Q: The target is a TetR-like C-terminal domain-containing protein from Enterobacterales: MKGPDFSGAASLEEELTHRMTYLFHVWRDTPAGKVFTGLLIEMQSTPEAIERFRTEALIPRRIESTEIFERAKIRGEIDLETKISALLDLLYGWSWYRLLTGNLACDDDFNSTIRLIARAGRGD

The starting antibody Fv, with heavy (HC) and light (LC) chains each numbered sequentially, is: VH: EVQLVESGGGLVQPGGSLRLSCAASGYNILLNYMHWVRQAPGKGLEWVGMIDPYKGTTRFNPNFKDRFTISADTSKNTAYLQMNSLRAEDTAVYYCATPAPSSYSLGYWGQGTLVTVSS VL: DIQMTQSPSSLSASVGDRVTITCKSSQSIIPLLFLDSTLAWYQQKPGKAPKLLIYWAFFLNSGVPSRFSGSGSGTDFTLTISSLQPEDFATYYCQQSSYYSSTFGQGTKVEIK

Predicted structure:
């Protein structure tokens, strides 16, 4: 697959689009989507499984995801006061919704949702 | 265009210290991690560590954590690798590298600087 | 820590050959969420810095010829050169990268037969 050519720094929208396109491809075109769906379902059965998921998978990835939005703050694309945790909840929640409802197309609605999330931290 | 230029390599005695520099141009180092990777003569690539120049946080290959430190001076757009207690096995070409946009993969590399540790 | 093992350590091939290099990780590299551990392939010629060929296991870096492709998931990954060209004789490295750390494979040297 060809990757995009970012001459210099990518915008927040471009970075999120590329990363989510990758994730949707993997979930759709490899066993990873079924494995993750199974994990999400199974962890609901015990508090210990939820805690392991939170500490071993979710928290580390949210720290990393936070840095993407922090760099966008440095570039001036979103306000310094923006609640990044809320944007991550929207991004993760939306992507899991798409996975669990069987809609992993990178279509116009996919692009529009990412644009909304990327623009949500703009000032005013 | 992104350019990374390493400097500060040379000959040093065992137990000595050396500071390498990685000067970036066409790219603001605040925008992503800076990595150090080394390659001993005739050997493969070995990841040394990285720094987030914005936060100052570092991560290391465990083999180097106690002897090497990584720092950055964002006003000079430069990252540094401080190497202490050098040993003969630290003889290598040292590269700095930065990820391509939107990936952890090292899309931009410097030319490397040679460090030789010998009596 | 994740270990990366490449196979073969070296190979000899002729121009036009299909070349396959494998890389095996000691732990699964399966993206479950937005930003997971990833796999990349690099080419290195003597006296030169490595050049990124493929990132995220599948994606060609800008300017890389389409004869290069990456595949695999979980623990097993493959770099394929569909028709070897004279400029492709080099050493190839895989790399696992994550937020916390990175590991290179030991390298595969591709030589002229």
């Amino acid at each position: 697959m060809k990757g995009p050519d970012f001459s210099g720094a990518a915008s927040l929208e471009e970075e999120l689009t590329h990363r989510m396109t990758y994730l949707f491809h993997v979930w759709r075109d490899t066993p990873a989507g079924k494995v993750f769906t199974g994990l999400l379902i199974e962890m609901q059965s015990t508090p210990e499984a939820i805690e392991r998921f939170r500490t071993e998978a979710l928290i580390p990835r949210r720290i990393e995801s936070t840095e993407i939005f922090e760099r966008a703050k440095i570039r001036g694309e979103i306000d310094l006061e923006t609640k990044i945790s809320a944007l991550l909840d929207l991004l993760y929640g939306w992507s899991w919704y798409r996975l669990l409802t069987g809609n992993l197309a990178c279509d116009d609605d996919f692009n529009s949702t990412i644009r909304l999330i990327a623009r949500a931290g703009r000032g005013d | 265009e992104v350019q990374l230029v390493e400097s500060g390599g040379g000959l040093v005695q065992p137990g000595g210290s050396l500071r390498l520099s990685c000067a970036a141009s066409g790219y603001n180092i605040l925008l992503n991690y800076m990595h150090w990777v080394r390659q001993a003569p005739g050997k493969g690539l070995e990841w040394v560590g990285m720094i987030d120049p914005y936060k100052g946080t570092t991560r290391f290959n465990p083999n180097f954590k106690d002897r090497f430190t990584i720092s950055a001076d964002t006003s000079k757009n430069t990252a540094y690798l401080q190497m202490n207690s050098l040993r003969a096995e630290d003889t290598a070409v040292y590269y700095c590298a930065t990820p391509a946009p939107s990936s952890y993969s090292l899309g931009y590399w410097g030319q490397g600087t040679l460090v030789t540790v010998s009596s | 820590d994740i270990q990366m093992t490449q196979s073969p350590s070296s190979l000899s091939a002729s121009v036009g050959d299909r070349v396959t290099i494998t890389c095996k990780s000691s732990q699964s590299i399966i993206p479950l969420l937005f930003l997971d551990s990833t796999l990349a392939w690099y080419q290195q010629k003597p006296g030169k810095a490595p050049k990124l060929l493929i990132y995220w296991a599948f994606f060609l870096n800008s300017g890389v010829p389409s004869r290069f492709s990456g595949s695999g998931s979980g623990t097993d990954f493959t770099l394929t050169i569909s028709s070897l060209q004279p400029e492709d004789f080099a050493t190839y490295y895989c790399q696992q990268s994550s937020y916390y750390s990175s590991t290179f494979g030991q390298g595969t040297k591709v030589e002229i037969k």

A: All structures and binding outcomes here are computed predictions, untested by experiment.

Q: What happens with LC F34V, L35V and D36E in CDR-L1, plus LC Y100N in CDR-L3?

A: Predicted binding is reduced, so the start remains the working design. LC F34 lies among target residues including M20, I68, L91 and Y92, whereas valine reaches only Y92. LC V35 still meets target R19 and adds Y22, but LC E36 lacks the aspartate's salt bridge to target R61, and LC N100 loses a faint contact with target P60. Lost hydrophobic bulk and charge pairing could both contribute.

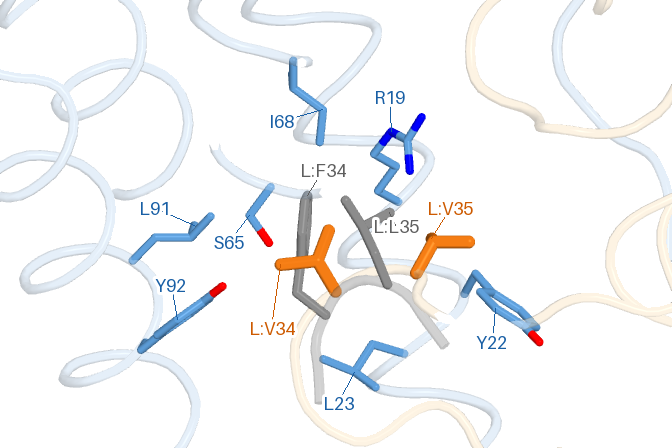
LC F34V and L35V are shown with old side chains in gray, new ones in orange, and target residues including R19, I68 and Y92 in blue. In every panel, a dashed line is a polar contact in that particular model; some don't hold up in repeat predictions, and the text doesn't count them.

Q: What about LC F59Y in CDR-L2?

A: This candidate is predicted to bind more tightly and becomes the working design. Tyrosine keeps the ring against target M1, H18 and Y22, though not G3. Elsewhere, HC D52 gains a salt bridge to target R71, while LC L60 loses a backbone hydrogen bond to target G3. The added hydroxyl has no evident partner, so the local contacts don't explain the gain.

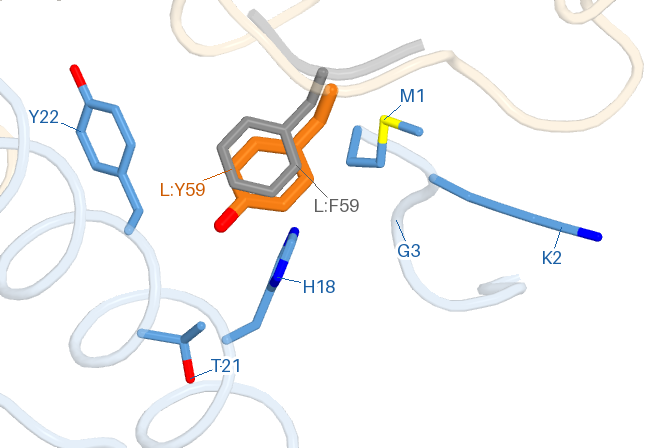
LC F59Y is shown with target M1, G3, H18 and Y22.

Q: How does HC S102E in CDR-H3 fare with LC L32F, L35W and W56S?

A: It ranks far lower and is dropped. The model cannot place this antibody reliably, so only the old contacts are available. HC S102 lies against target E15, where glutamate might be repelled. LC L32 meets target F36, L39 and R61, and LC L35 meets R19 and Y22, where larger rings might crowd. Serine also removes the LC W56 ring from target H18, R19 and Y22.

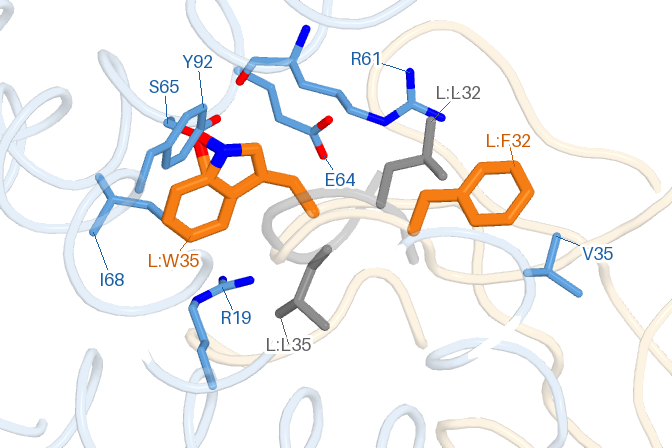
LC L35W and L32F appear with target R19, V35, R61 and Y92.

Q: And HC Y104V alone, in CDR-H3?

A: Predicted binding is greatly reduced, and tyrosine stays. It rests against target E64 and hydrogen-bonds to it, while valine makes no lasting contact. This position probably needs a long side chain that can donate a hydrogen bond to that carboxylate.

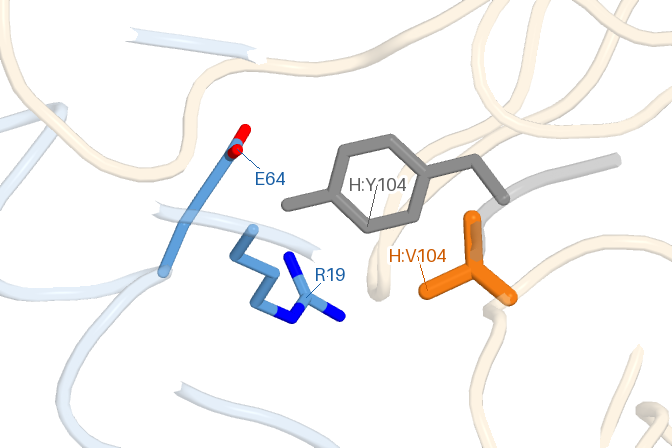
HC Y104V is drawn with target R19 and E64.

Q: What do LC L33V and L35M do in CDR-L1?

A: Predicted binding is essentially unchanged, and neither is kept. At LC 33, valine retains target R61, Y92 and W96 and trades L58 for F36. At LC 35, methionine only grazes target R19 and E64, where leucine sat against R19 and Y22. These hydrophobic replacements seem tolerable together.

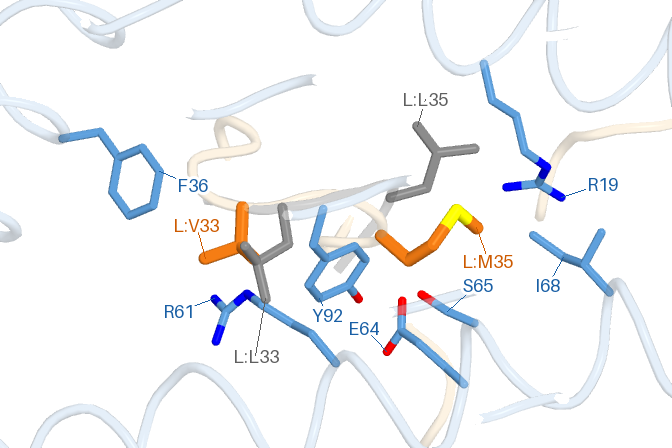
LC L33V and L35M are shown with target R19, F36, R61 and Y92.

Q: Suppose HC L30Y in CDR-H1 and HC P101S in CDR-H3 come with LC L33F and Y59P?

A: That candidate is predicted to bind more weakly and is set aside. HC Y30 exchanges a backbone hydrogen bond to target R71 for contact with I74, and LC F33 adds target F36 to leucine's contacts. However, HC S101 only brushes target F6, which proline rested against. LC P59 loses target H18, and neighboring LC F58 loses its backbone bond to target M1. These losses may outweigh any gains.

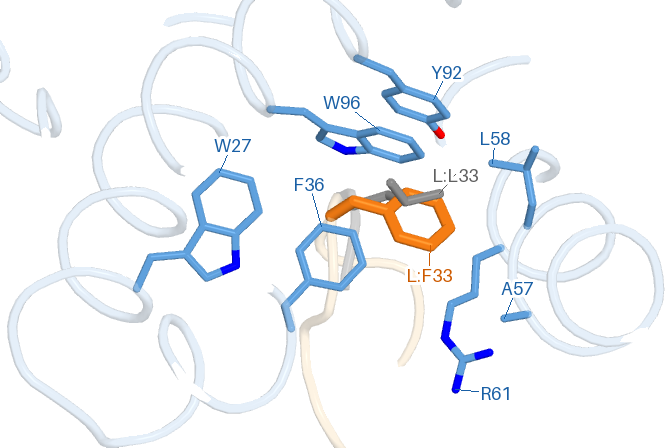
LC L33F appears among target F36, L58, R61, Y92 and W96.

Q: What of HC L30N and Y108D with LC L33P and F58P?

A: By the model, this candidate is far less likely to bind, so the working design stands. No dependable bound structure emerges. Beforehand, HC L30 bonds to target R71 through the backbone, HC Y108 in CDR-H3 skims target F6, and LC L33 nestles against target L58, Y92 and W96. LC F58 pairs with the backbone of target M1. Proline restricts the backbone and lacks an amide hydrogen, so it may distort both LC loops, though no change is isolated.

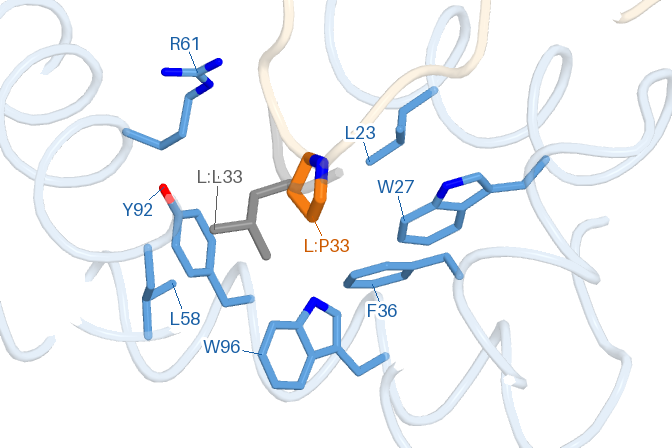
LC L33P is drawn with target L58, R61, Y92 and W96.

Q: How about HC L30K with LC L33F?

A: Predicted binding is improved, and both enter the working design. HC K30 leans on target I74 in place of the backbone bond to R71. LC F33 keeps target R61 and W96, and meets F36, F53 and A57 instead of L58 and Y92. A ring may fill this aromatic pocket better, but LC L33F also appears in an earlier, lower-ranked combination, and neither change can take sole credit.

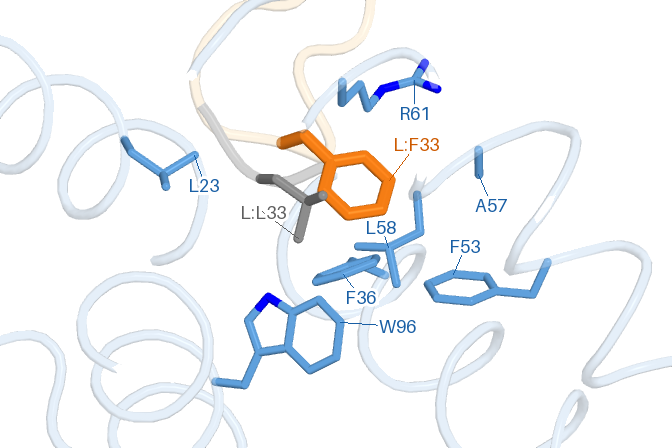
LC L33F is shown with target F36, F53, A57, R61 and W96.

Q: What follows from HC S102G and Y104R with LC L35F and F58D?

A: The candidate ranks higher, and all four are carried forward. HC R104 replaces tyrosine's hydrogen bond to target E64 with a salt bridge, consistent with a need for a long donor. LC F35 adds target S65 to R19, E64 and I68. LC D58 keeps the backbone pairing with target M1 and hydrogen-bonds to H25, which the ring simply lay against. HC 102 makes only glancing contact before and after. The new polar partnerships plausibly help, but their shares are unknown.

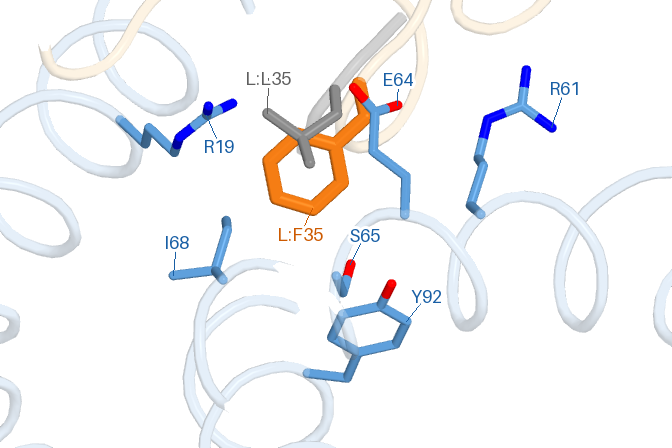
LC L35F appears with target R19, E64, S65 and I68.

Q: What does LC W56I do in CDR-L2?

A: The antibody is predicted to bind much more weakly, so tryptophan is retained. Its broad ring spans target H18, R19 and Y22 along a helix, while isoleucine reaches only Y22. LC Y55 also loses its hydrogen bond to target H18, and LC Y59 its contact there, suggesting that tryptophan supports its neighbors too.

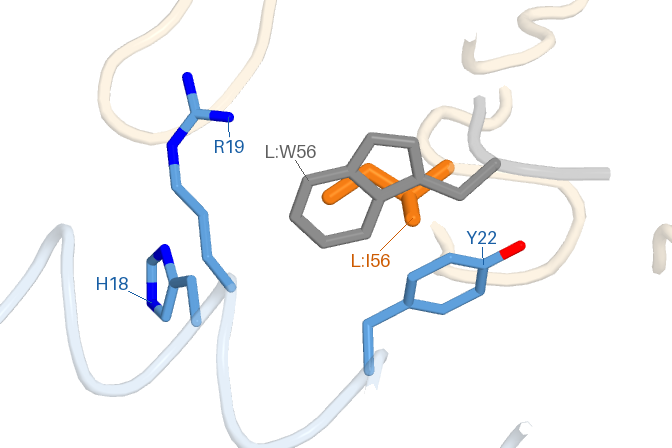
LC W56I is drawn with target H18, R19 and Y22.

Q: And LC Y55D, in the adjoining framework?

A: It ranks far lower and is discarded. Tyrosine both touches and hydrogen-bonds to target H18, whereas aspartate finds no stable partner, presumably being too short. The effects spread: LC D58 loses its backbone bond to target M1, and HC R104 ends up near the similarly charged target R19.

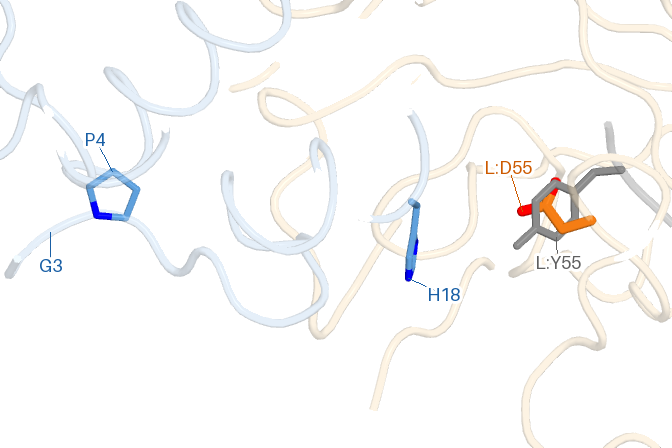
LC Y55D is shown with target G3, P4 and H18.

Q: What if HC G102S restores the serine in CDR-H3?

A: Predicted binding stays about level, and glycine remains. Serine contacts target H18 and makes a backbone hydrogen bond to R19, where glycine just skims E15 and R19. These extra contacts bring no evident benefit, which suggests that HC S102G contributes little to the earlier gain.

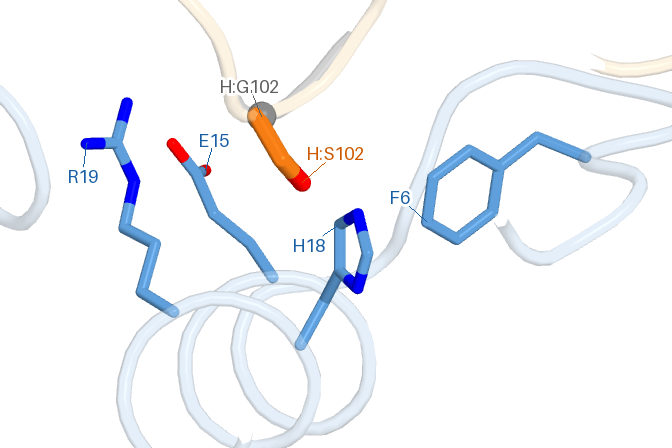
HC G102S appears with target F6, E15, H18 and R19.

Q: How do HC N32K and Y33R in CDR-H1 fare with HC Y54M in CDR-H2 and LC F35L?

A: Together they reduce predicted binding, and none is adopted. HC 32 stays at the fringe of target R71. HC R33 replaces a hydrogen bond to target E67 with salt bridges to E64 and E67, and HC M54 extends from target I74 to E67, E70 and R71. LC L35 touches the same residues as phenylalanine. The contacts look richer and don't account for the decline.

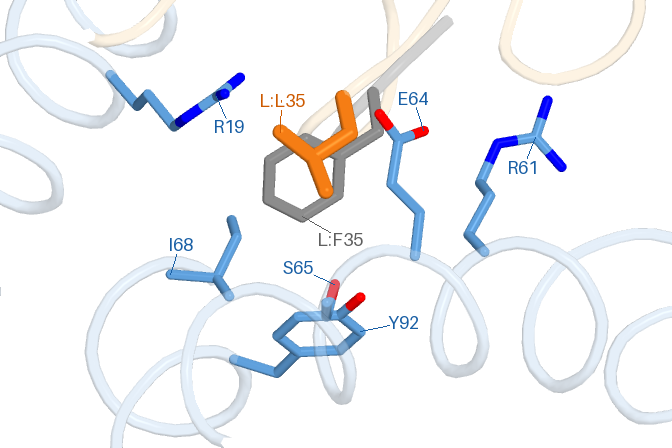
LC F35L is drawn with target R19, E64, S65 and I68.

Q: What about HC S103R with LC T38S, L60Y and Y99F?

A: The model rates this candidate less likely to bind, leaving the working design as it is. In CDR-L3, LC F99 keeps the ring against target I63, E64 and E67 but cannot hydrogen-bond to E67, and HC K55 loses its salt bridge there too. HC R103 in CDR-H3 remains marginal near target R19, and LC S38 in CDR-L1 loses a slight touch on target Y22. In CDR-L2, LC Y60 keeps its backbone bonds and adds contact with target M1 and K2. Poorer pairing with target E67 is one possible cause.

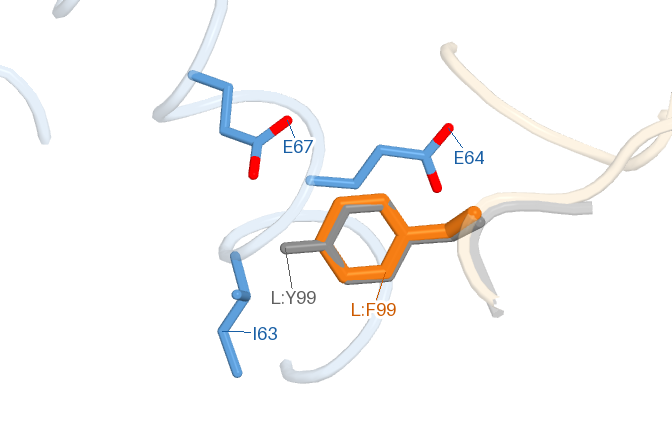
LC Y99F is shown with target I63, E64 and E67.

Q: And LC Y99S by itself?

A: It is predicted to bind more weakly, so tyrosine stays. Serine touches and hydrogen-bonds to target E64 but gives up I63 and E67, and the bridge from HC K55 to target E67 again disappears. Both replacements at LC 99 fit the idea that ring and hydroxyl work together.

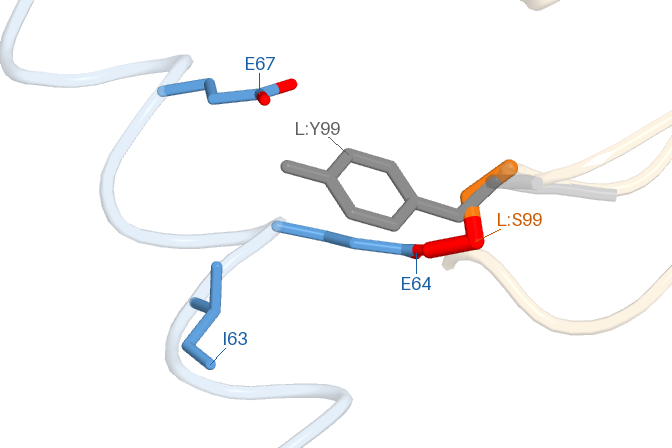
LC Y99S appears with target I63, E64 and E67.

Q: Which design ranks highest overall?

A: The working design with HC L30K, S102G and Y104R and LC L33F, L35F, F58D and F59Y. It is predicted to bind far more tightly than the start, with a confidently modelled interface. Its sequence is: VH: EVQLVESGGGLVQPGGSLRLSCAASGYNIKLNYMHWVRQAPGKGLEWVGMIDPYKGTTRFNPNFKDRFTISADTSKNTAYLQMNSLRAEDTAVYYCATPAPGSRSLGYWGQGTLVTVSS VL: DIQMTQSPSSLSASVGDRVTITCKSSQSIIPLFFFDSTLAWYQQKPGKAPKLLIYWADYLNSGVPSRFSGSGSGTDFTLTISSLQPEDFATYYCQQSSYYSSTFGQGTKVEIK

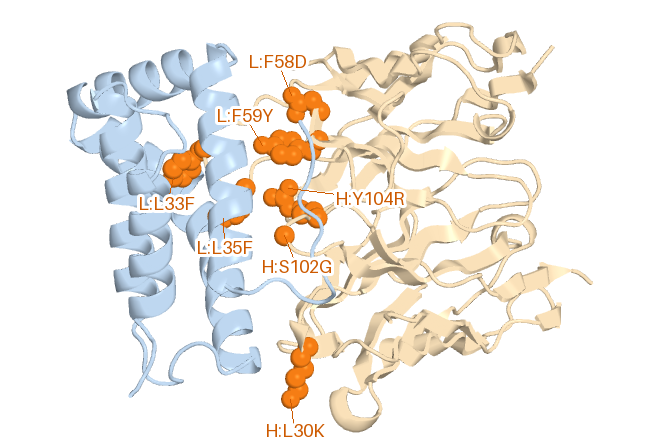
The whole final complex shows the target in pale blue and the binder in pale orange, with side chains that differ from the start as orange spheres.

Q: What does this target want from a binder?

A: The predictions favor hydrophobic bulk at LC 33 to 35, against the target's helical surface around M20, F36, I68, Y92 and W96, with LC D36 pairing with target R61. The best design has phenylalanine at all three positions, although aliphatic residues seem tolerated at LC 33 and 35.

Around target H18, R19 and Y22, they favor the aromatics LC Y55, W56 and Y59, each supported by a single change. Alongside, LC 58 and 60 pair with the target's N-terminal backbone.

The acidic stretch of target E64, E67 and E70 appears to suit long hydrogen-bond donors and positive charges: arginine or tyrosine at HC 104, lysine at HC 55, and tyrosine at HC 33 and LC 99.

The predictions argue most clearly against short side chains at LC 55, 56 and 99 or HC 104. Shrinking LC 34 and adding prolines to the contacting LC loops also look unfavorable, though only combined changes support that. Extra contacts or salt bridges alone do not ensure better predicted binding.